The target was the small acid-soluble spore protein SspI, from the Terrabacteria group.

Target sequence: MDISIREHIINNFKEDSEESIYDAIDESVKNGEEVTLPGLGVFMSIIWENSNDEDKEKLVKCLKEAL

Starting minibinder sequence: QLNLKESKFSPHQQKFVLGYYSSIAHYLMKDEGLSDDEAIKELKRILIEKGYSDDAIDVVDEIANDPEEKKEFIRQAKKFMNQ

Computed backbone of the complex, before any changes:
Amino acid sequence: MDISIREHIINNFKEDSEESIYDAIDESVKNGEEVTLPGLGVFMSIIWENSNDEDKEKLVKCLKEAL
Amino acid sequence: QLNLKESKFSPHQQKFVLGYYSSIAHYLMKDEGLSDDEAIKELKRILIEKGYSDDAIDVVDEIANDPEEKKEFIRQAKKFMNQ
């Protein structure tokens, strides 16, 4: 199965402001609905691909402390 | 931009939900050759099998039963099929 979720998520957010993107993440995380997790995963992938090593280390440290 | 008026998901949350659903529908139409209506029915079956919430399944029912929402959802699902 070759599902292209990345393209569909990017398309749905391409005209969004930073504020709208923030609200989408915050509302989805607070709501806890699992159906939003694939799209949040796409966002994490994009952030990771566009972050330098210092920022990646900060993200991993934060995540590890919360696991 | 698809905006589901009866959904309990906020318009912001819907962008994640619908992006996920449209990617599945795209696969079903492109790779399995399903028609628009067949893809929506199979999408619902897949989501139920995966165990998603009733609110997540209700999104598919709203799309299936609203001609304008269905038209826009299918347009989004097909957007990348010609690439």

All structures and binding effects described here were computed, so experiments might show something different.

## Candidate 1: K15Q

Binder K15, in helix 1, formed a salt bridge with target D16, lay against F13 and made a backbone hydrogen bond to N12. Replacing it with glutamine scored below the starting design, which remained the baseline. Q15 kept all three partners but met D16 through a neutral hydrogen bond, suggesting that the charge pairing mattered.

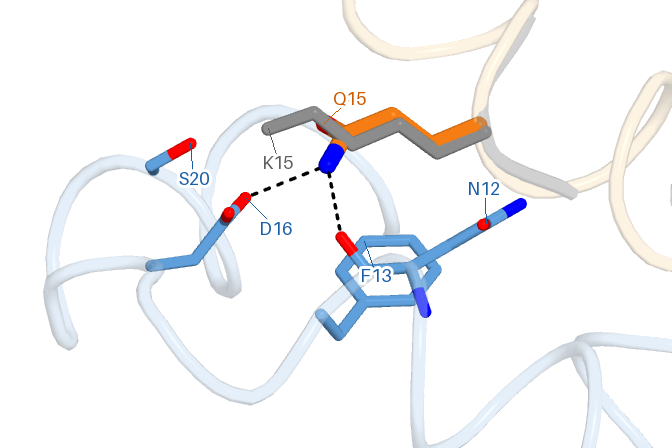
K15Q beside target N12, F13 and D16, with the old side chain in gray, the new one in orange and target residues in blue. Each close-up shows one of several predicted models, with close polar atoms joined by dashes; the text goes by what most predictions agree on, which may be fewer bonds.

## Candidate 2: Y27E

Further along helix 1, binder Y27 rested on target M1 and I3. Glutamate was predicted to be advantageous, and Y27E entered the baseline. The new side chain touched only M1. An aromatic ring was apparently unnecessary by the target's N-terminus, though the contacts did not explain the gain.

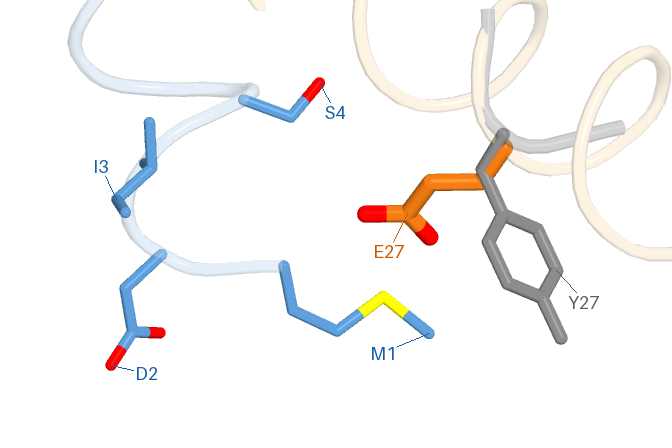
Y27E near target M1, D2, I3 and S4.

## Candidate 3: F9L/V17S

Binder loop residue F9 lay against target E33 and V35, and V17 in helix 1 also met V35. The pair scored far below the baseline. L9 reached only E33, and although S17 still touched V35, binder Y20 and A56 no longer did. Thinning the hydrophobic cover around this valine was the likely cost.

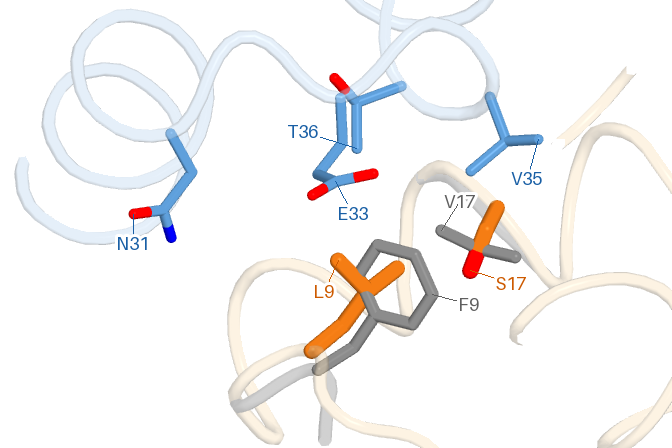
F9L/V17S with target N31, E33, V35 and T36.

## Candidate 4: F80D

In binder helix 4, F80 spanned target E7, H8 and N11. The aspartate version was predicted to bind more weakly. D80 merely grazed target I3, binder K79 lost its hold on N11, and binder M81 took up contact with E7 and H8. A short acid probably fitted poorly beside the acidic E7.

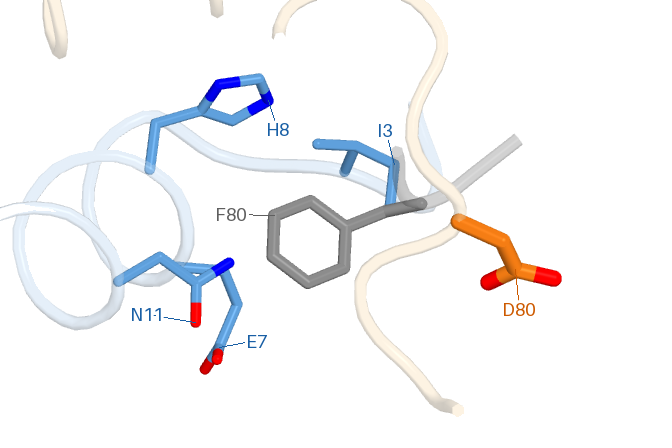
F80D with target I3, E7, H8 and N11.

## Candidate 5: G19H/A56F/Q76H

Binder G19 in helix 1 skimmed target H8, I9 and N12, A56 in helix 3 touched V35, and Q76 in helix 4 brushed H8 and N12. Together the edits were predicted to be severely damaging. No reliable bound arrangement emerged. Rings may have been too bulky for the two small sites, but no single edit could be blamed.

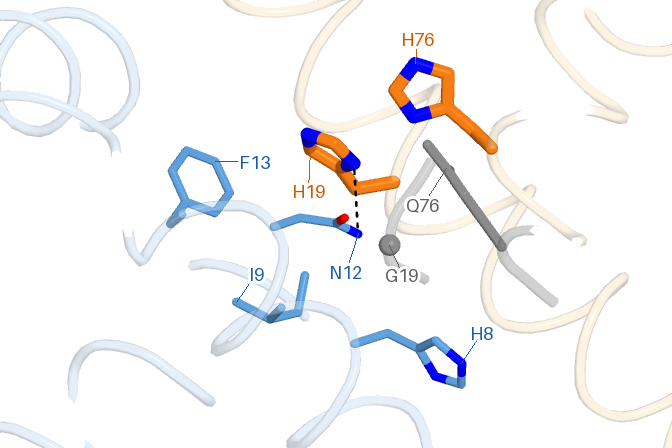
G19H and Q76H near target H8, I9, N12 and F13.

## Candidate 6: Q13V/S22Y/F80Y

In binder helix 1, Q13 touched target E27 and S22 hydrogen-bonded to H8, while F80 in helix 4 covered E7, H8 and N11. This combination was expected to reduce affinity. V13 kept its contact and Y80 gained a hydrogen bond to N11, but Y80 left H8 and Y22 only leaned on it. Binder H12 also lost a hydrogen bond to target S20. These losses plausibly outweighed the new bond.

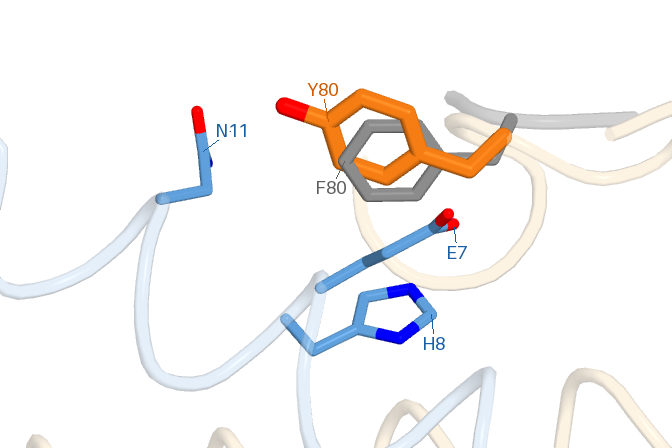
F80Y beside target E7, H8 and N11.

## Candidate 7: H26T/E27W/F80T

Binder H26 in helix 1 lightly touched target S4 and H8, binder E27 met M1, and F80 lay across E7, H8 and N11. The edits were predicted to be tolerated, scoring about level with the baseline, and were not kept. Both threonines hydrogen-bonded to H8 and W27 reached target I3, while binder K79 let go of N11. Gains and losses may have cancelled.

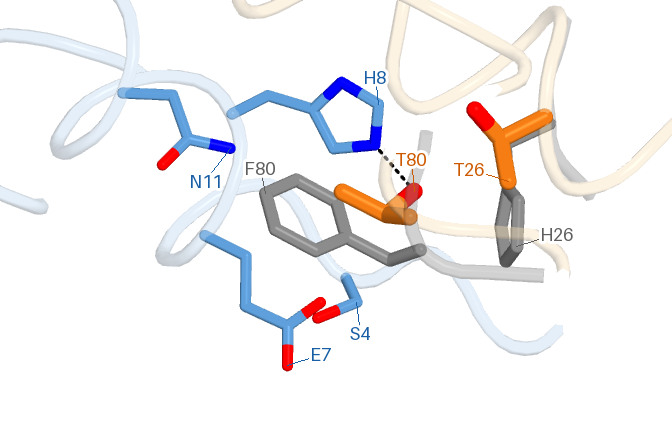
H26T and F80T with target S4, E7, H8 and N11.

## Candidate 8: F16R

Binder F16 projected from helix 1 into a pocket lined by target F13, A24, I25, S28, T36, G39, L40 and F43. Arginine scored far below the baseline, and the binder could not be placed with confidence. Burying a charge in this largely nonpolar pocket was the probable cause.

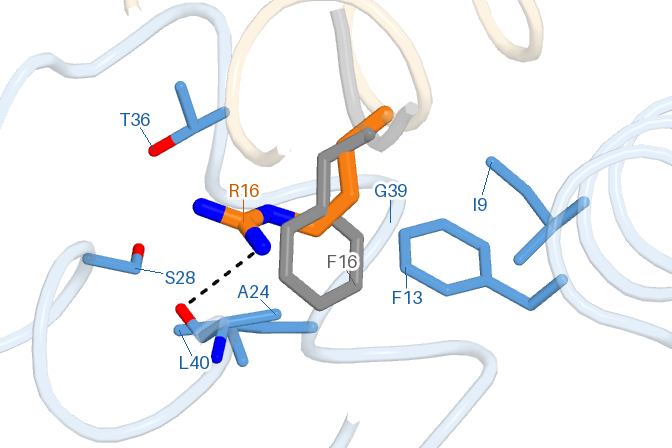
F16R among target F13, A24, S28, T36, G39 and L40.

## Candidate 9: A77R

Binder A77 in helix 4 made only glancing contact with target H8. Arginine here was expected to reduce affinity sharply. R77 found no stable partner, and binder Y20 lost contact with target V35. The long side chain may have shifted how the binder sat, although the contacts hardly explained so large a drop.

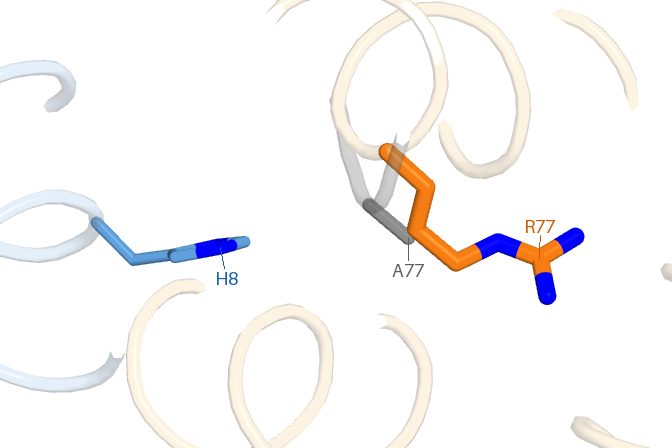
A77R near target H8.

## Candidate 10: Q13R

Binder Q13 rested against target E27. With arginine there, the design was predicted to bind more weakly. R13 added contacts with target S28 and N31 but formed no salt bridge with E27. The reason for the decline was unclear, and touching more residues did not itself help.

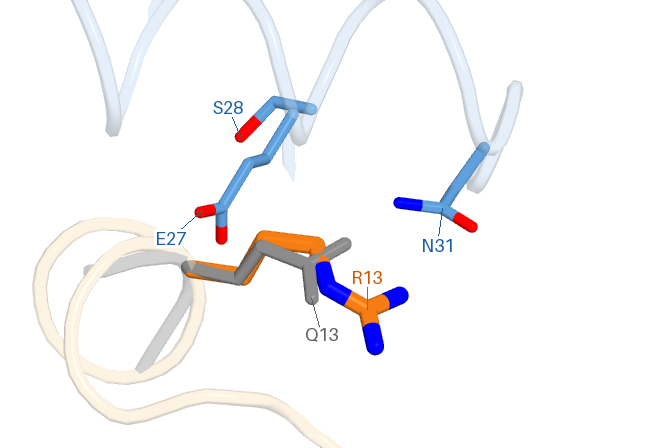
Q13R with target E27, S28 and N31.

## Candidate 11: Y52W/F80Q

Binder loop residue Y52 lay on target E34 and V35, and F80 on E7, H8 and N11. The pair was predicted to be strongly damaging. W52 additionally reached target P38, whereas Q80 lost N11, and binder E27 came close to the like-charged target D2. Crowding by tryptophan or loss of the phenyl ring could have contributed.

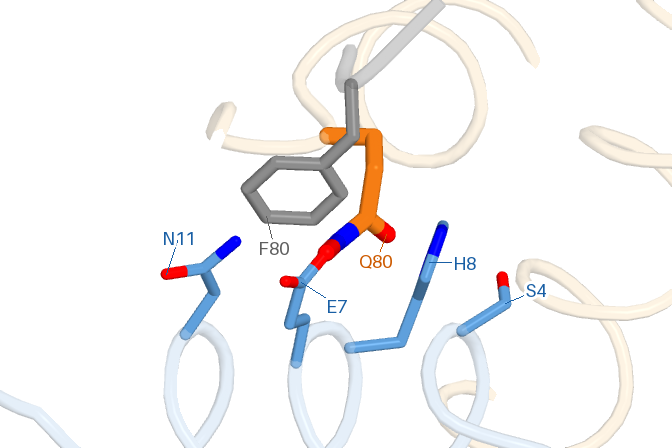
F80Q beside target S4, E7, H8 and N11.

## Candidate 12: L18R/G19T/Y21L

Along binder helix 1, L18 grazed target N12, G19 skimmed H8, I9 and N12, and Y21 pressed on V35. This candidate scored far below the baseline and gave no trustworthy complex. As in candidate 5, G19 had been enlarged, hinting that glycine let the helices approach closely, though neither candidate isolated that edit.

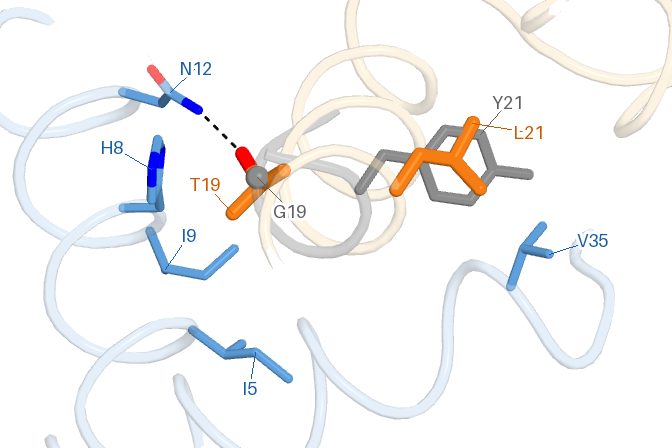
G19T and Y21L with target I5, H8, I9, N12 and V35.

## Candidate 13: Q13Y

This edit put an aromatic ring where binder Q13 touched target E27. Predicted affinity fell steeply, and the binding geometry became uncertain. A rigid, bulky ring may not have fitted against this polar stretch of the target.

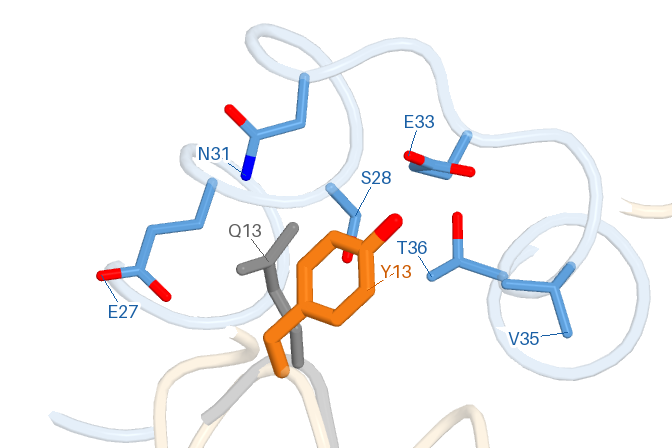
Q13Y near target E27, S28, N31, E33, V35 and T36.

## Candidate 14: S10R/Y20F/E27D

Binder loop residue S10 hydrogen-bonded to target E27. In helix 1, binder Y20 contacted I5, V35 and P38, and binder E27 touched M1. The edited design was predicted to bind much more weakly. R10 stayed against target E27 without the hydrogen bond, F20 lost V35, and D27 sat near target D2. Lost bonding, looser packing and charge repulsion were all plausible contributors.

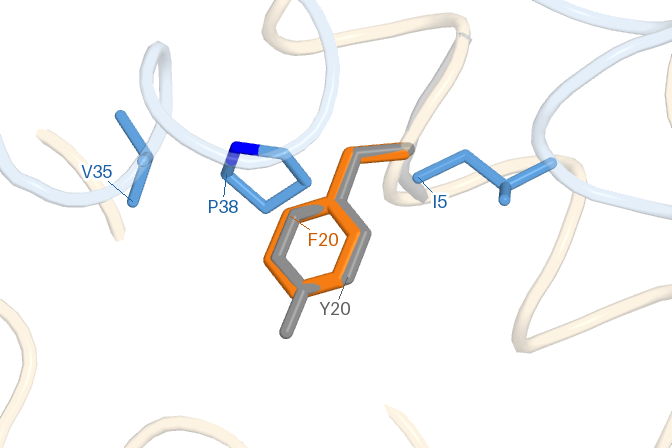
Y20F with target I5, V35 and P38.

## Candidate 15: Q13E/D55N

Binder Q13 touched target E27, while D55 in helix 3 sat near another acid, target E33. The pair was expected to enhance affinity, and both edits joined the baseline. E13 contacted target E27, S28 and N31 and hydrogen-bonded to N31, while N55 hydrogen-bonded to E33. Turning a repulsion into a hydrogen bond probably helped, as might the bond to N31, but their shares could not be separated.

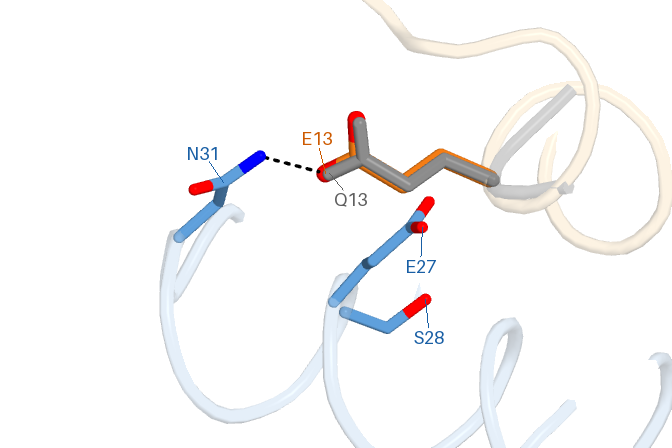
Q13E beside target E27, S28 and N31.

## Candidate 16: S23A/H26M/K79L

Binder S23 touched target S4, I5 and H8, with a backbone hydrogen bond to S4, and H26 brushed S4 and H8. Binder K79 hydrogen-bonded to N11 but lay near target K14. The combination scored above the baseline and replaced it. A23 kept I5 and H8, M26 settled against H8, and binder I24 gained target I3, while L79 only grazed N11. Better nonpolar packing and relief of the lysine repulsion may have outweighed the lost hydrogen bonds.

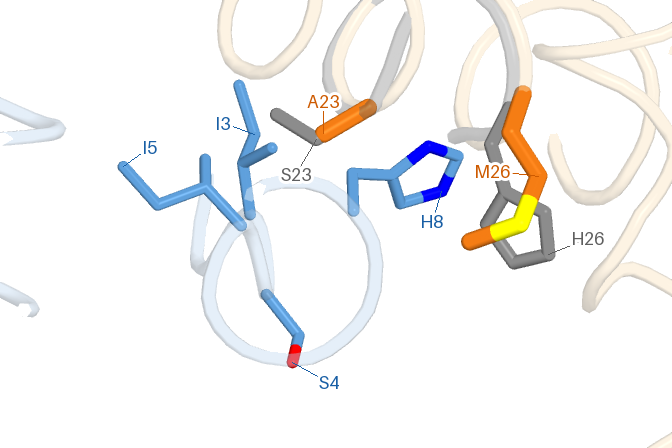
S23A and H26M with target I3, S4, I5 and H8.

## Candidate 17: S22N/A77Q

Binder S22 hydrogen-bonded to target H8, which A77 touched lightly. These edits were predicted to be highly damaging. N22 met H8 without the bond, Q77 had no consistent partner, and binder I24 lost target I3. Together with candidates 6 and 9, this suggested that small residues suited both sites.

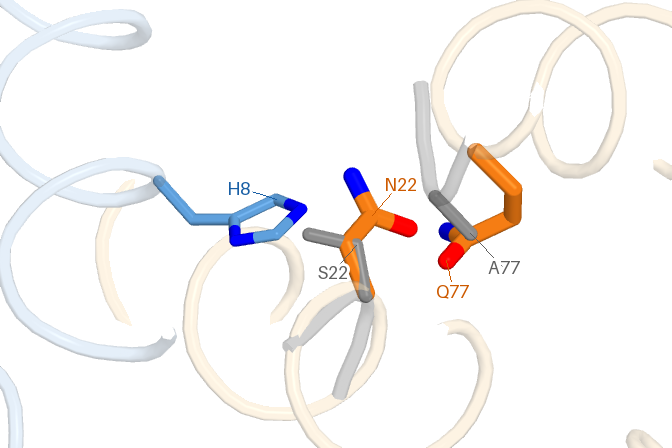
S22N/A77Q around target H8.

## Candidate 18: E13Q/M26H/N55D

These edits restored three starting residues. Binder E13 had contacted target E27, S28 and N31, M26 had rested on H8, and N55 had hydrogen-bonded to E33. The result scored far below the baseline. Q13 touched only E27, H26 scarcely reached H8, and D55 again faced the charge of E33. The reversal supported the value of those interactions as a group.

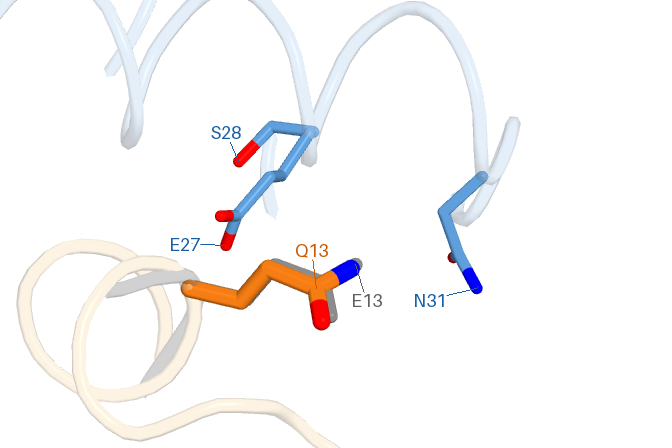
E13Q with target E27, S28 and N31.

## What the predictions favored

The best design was candidate 16, which carried Q13E/S23A/H26M/Y27E/D55N/K79L. It scored far above the start and had a confidently predicted interface.

Final sequence: QLNLKESKFSPHEQKFVLGYYSAIAMELMKDEGLSDDEAIKELKRILIEKGYSDNAIDVVDEIANDPEEKKEFIRQAKLFMNQ

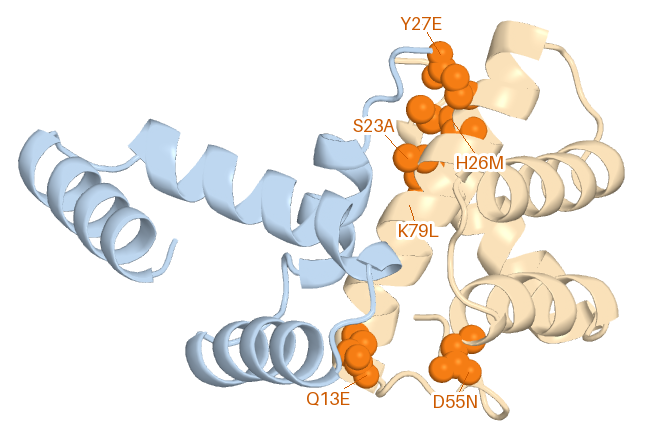
The final complex, with the target in pale blue, the binder in pale orange and side chains that differ from the start as orange spheres.

The predictions favored an interface built on binder helix 1, with F16 filling the target's nonpolar pocket and a positive K15 pairing with target D16. Binder F9, V17, Y20, Y21, Y52 and A56 formed a hydrophobic cluster around target V35, and every combination that altered it scored much lower. Around target H8, the preferred binder had a hydrogen-bonding S22, small residues at 19, 23 and 77, and nonpolar packing from M26 and F80, although threonines at 26 and 80 were tolerated in one combination.

At the polar edges, the predictions favored hydrogen bonds from binder S10 to target E27, from binder E13 to target N31, and from binder S53 and N55 to target E33. Glutamate was preferred over tyrosine at binder position 27, and the best design left position 79 uncharged. The changes to avoid in the binder were arginine at 13, 16 or 77, tyrosine at 13, aspartate at 80 and loss of the charge at 15. Grouped edits also argued, less directly, against enlarging G19 or placing like charges beside target D2, K14 and E33.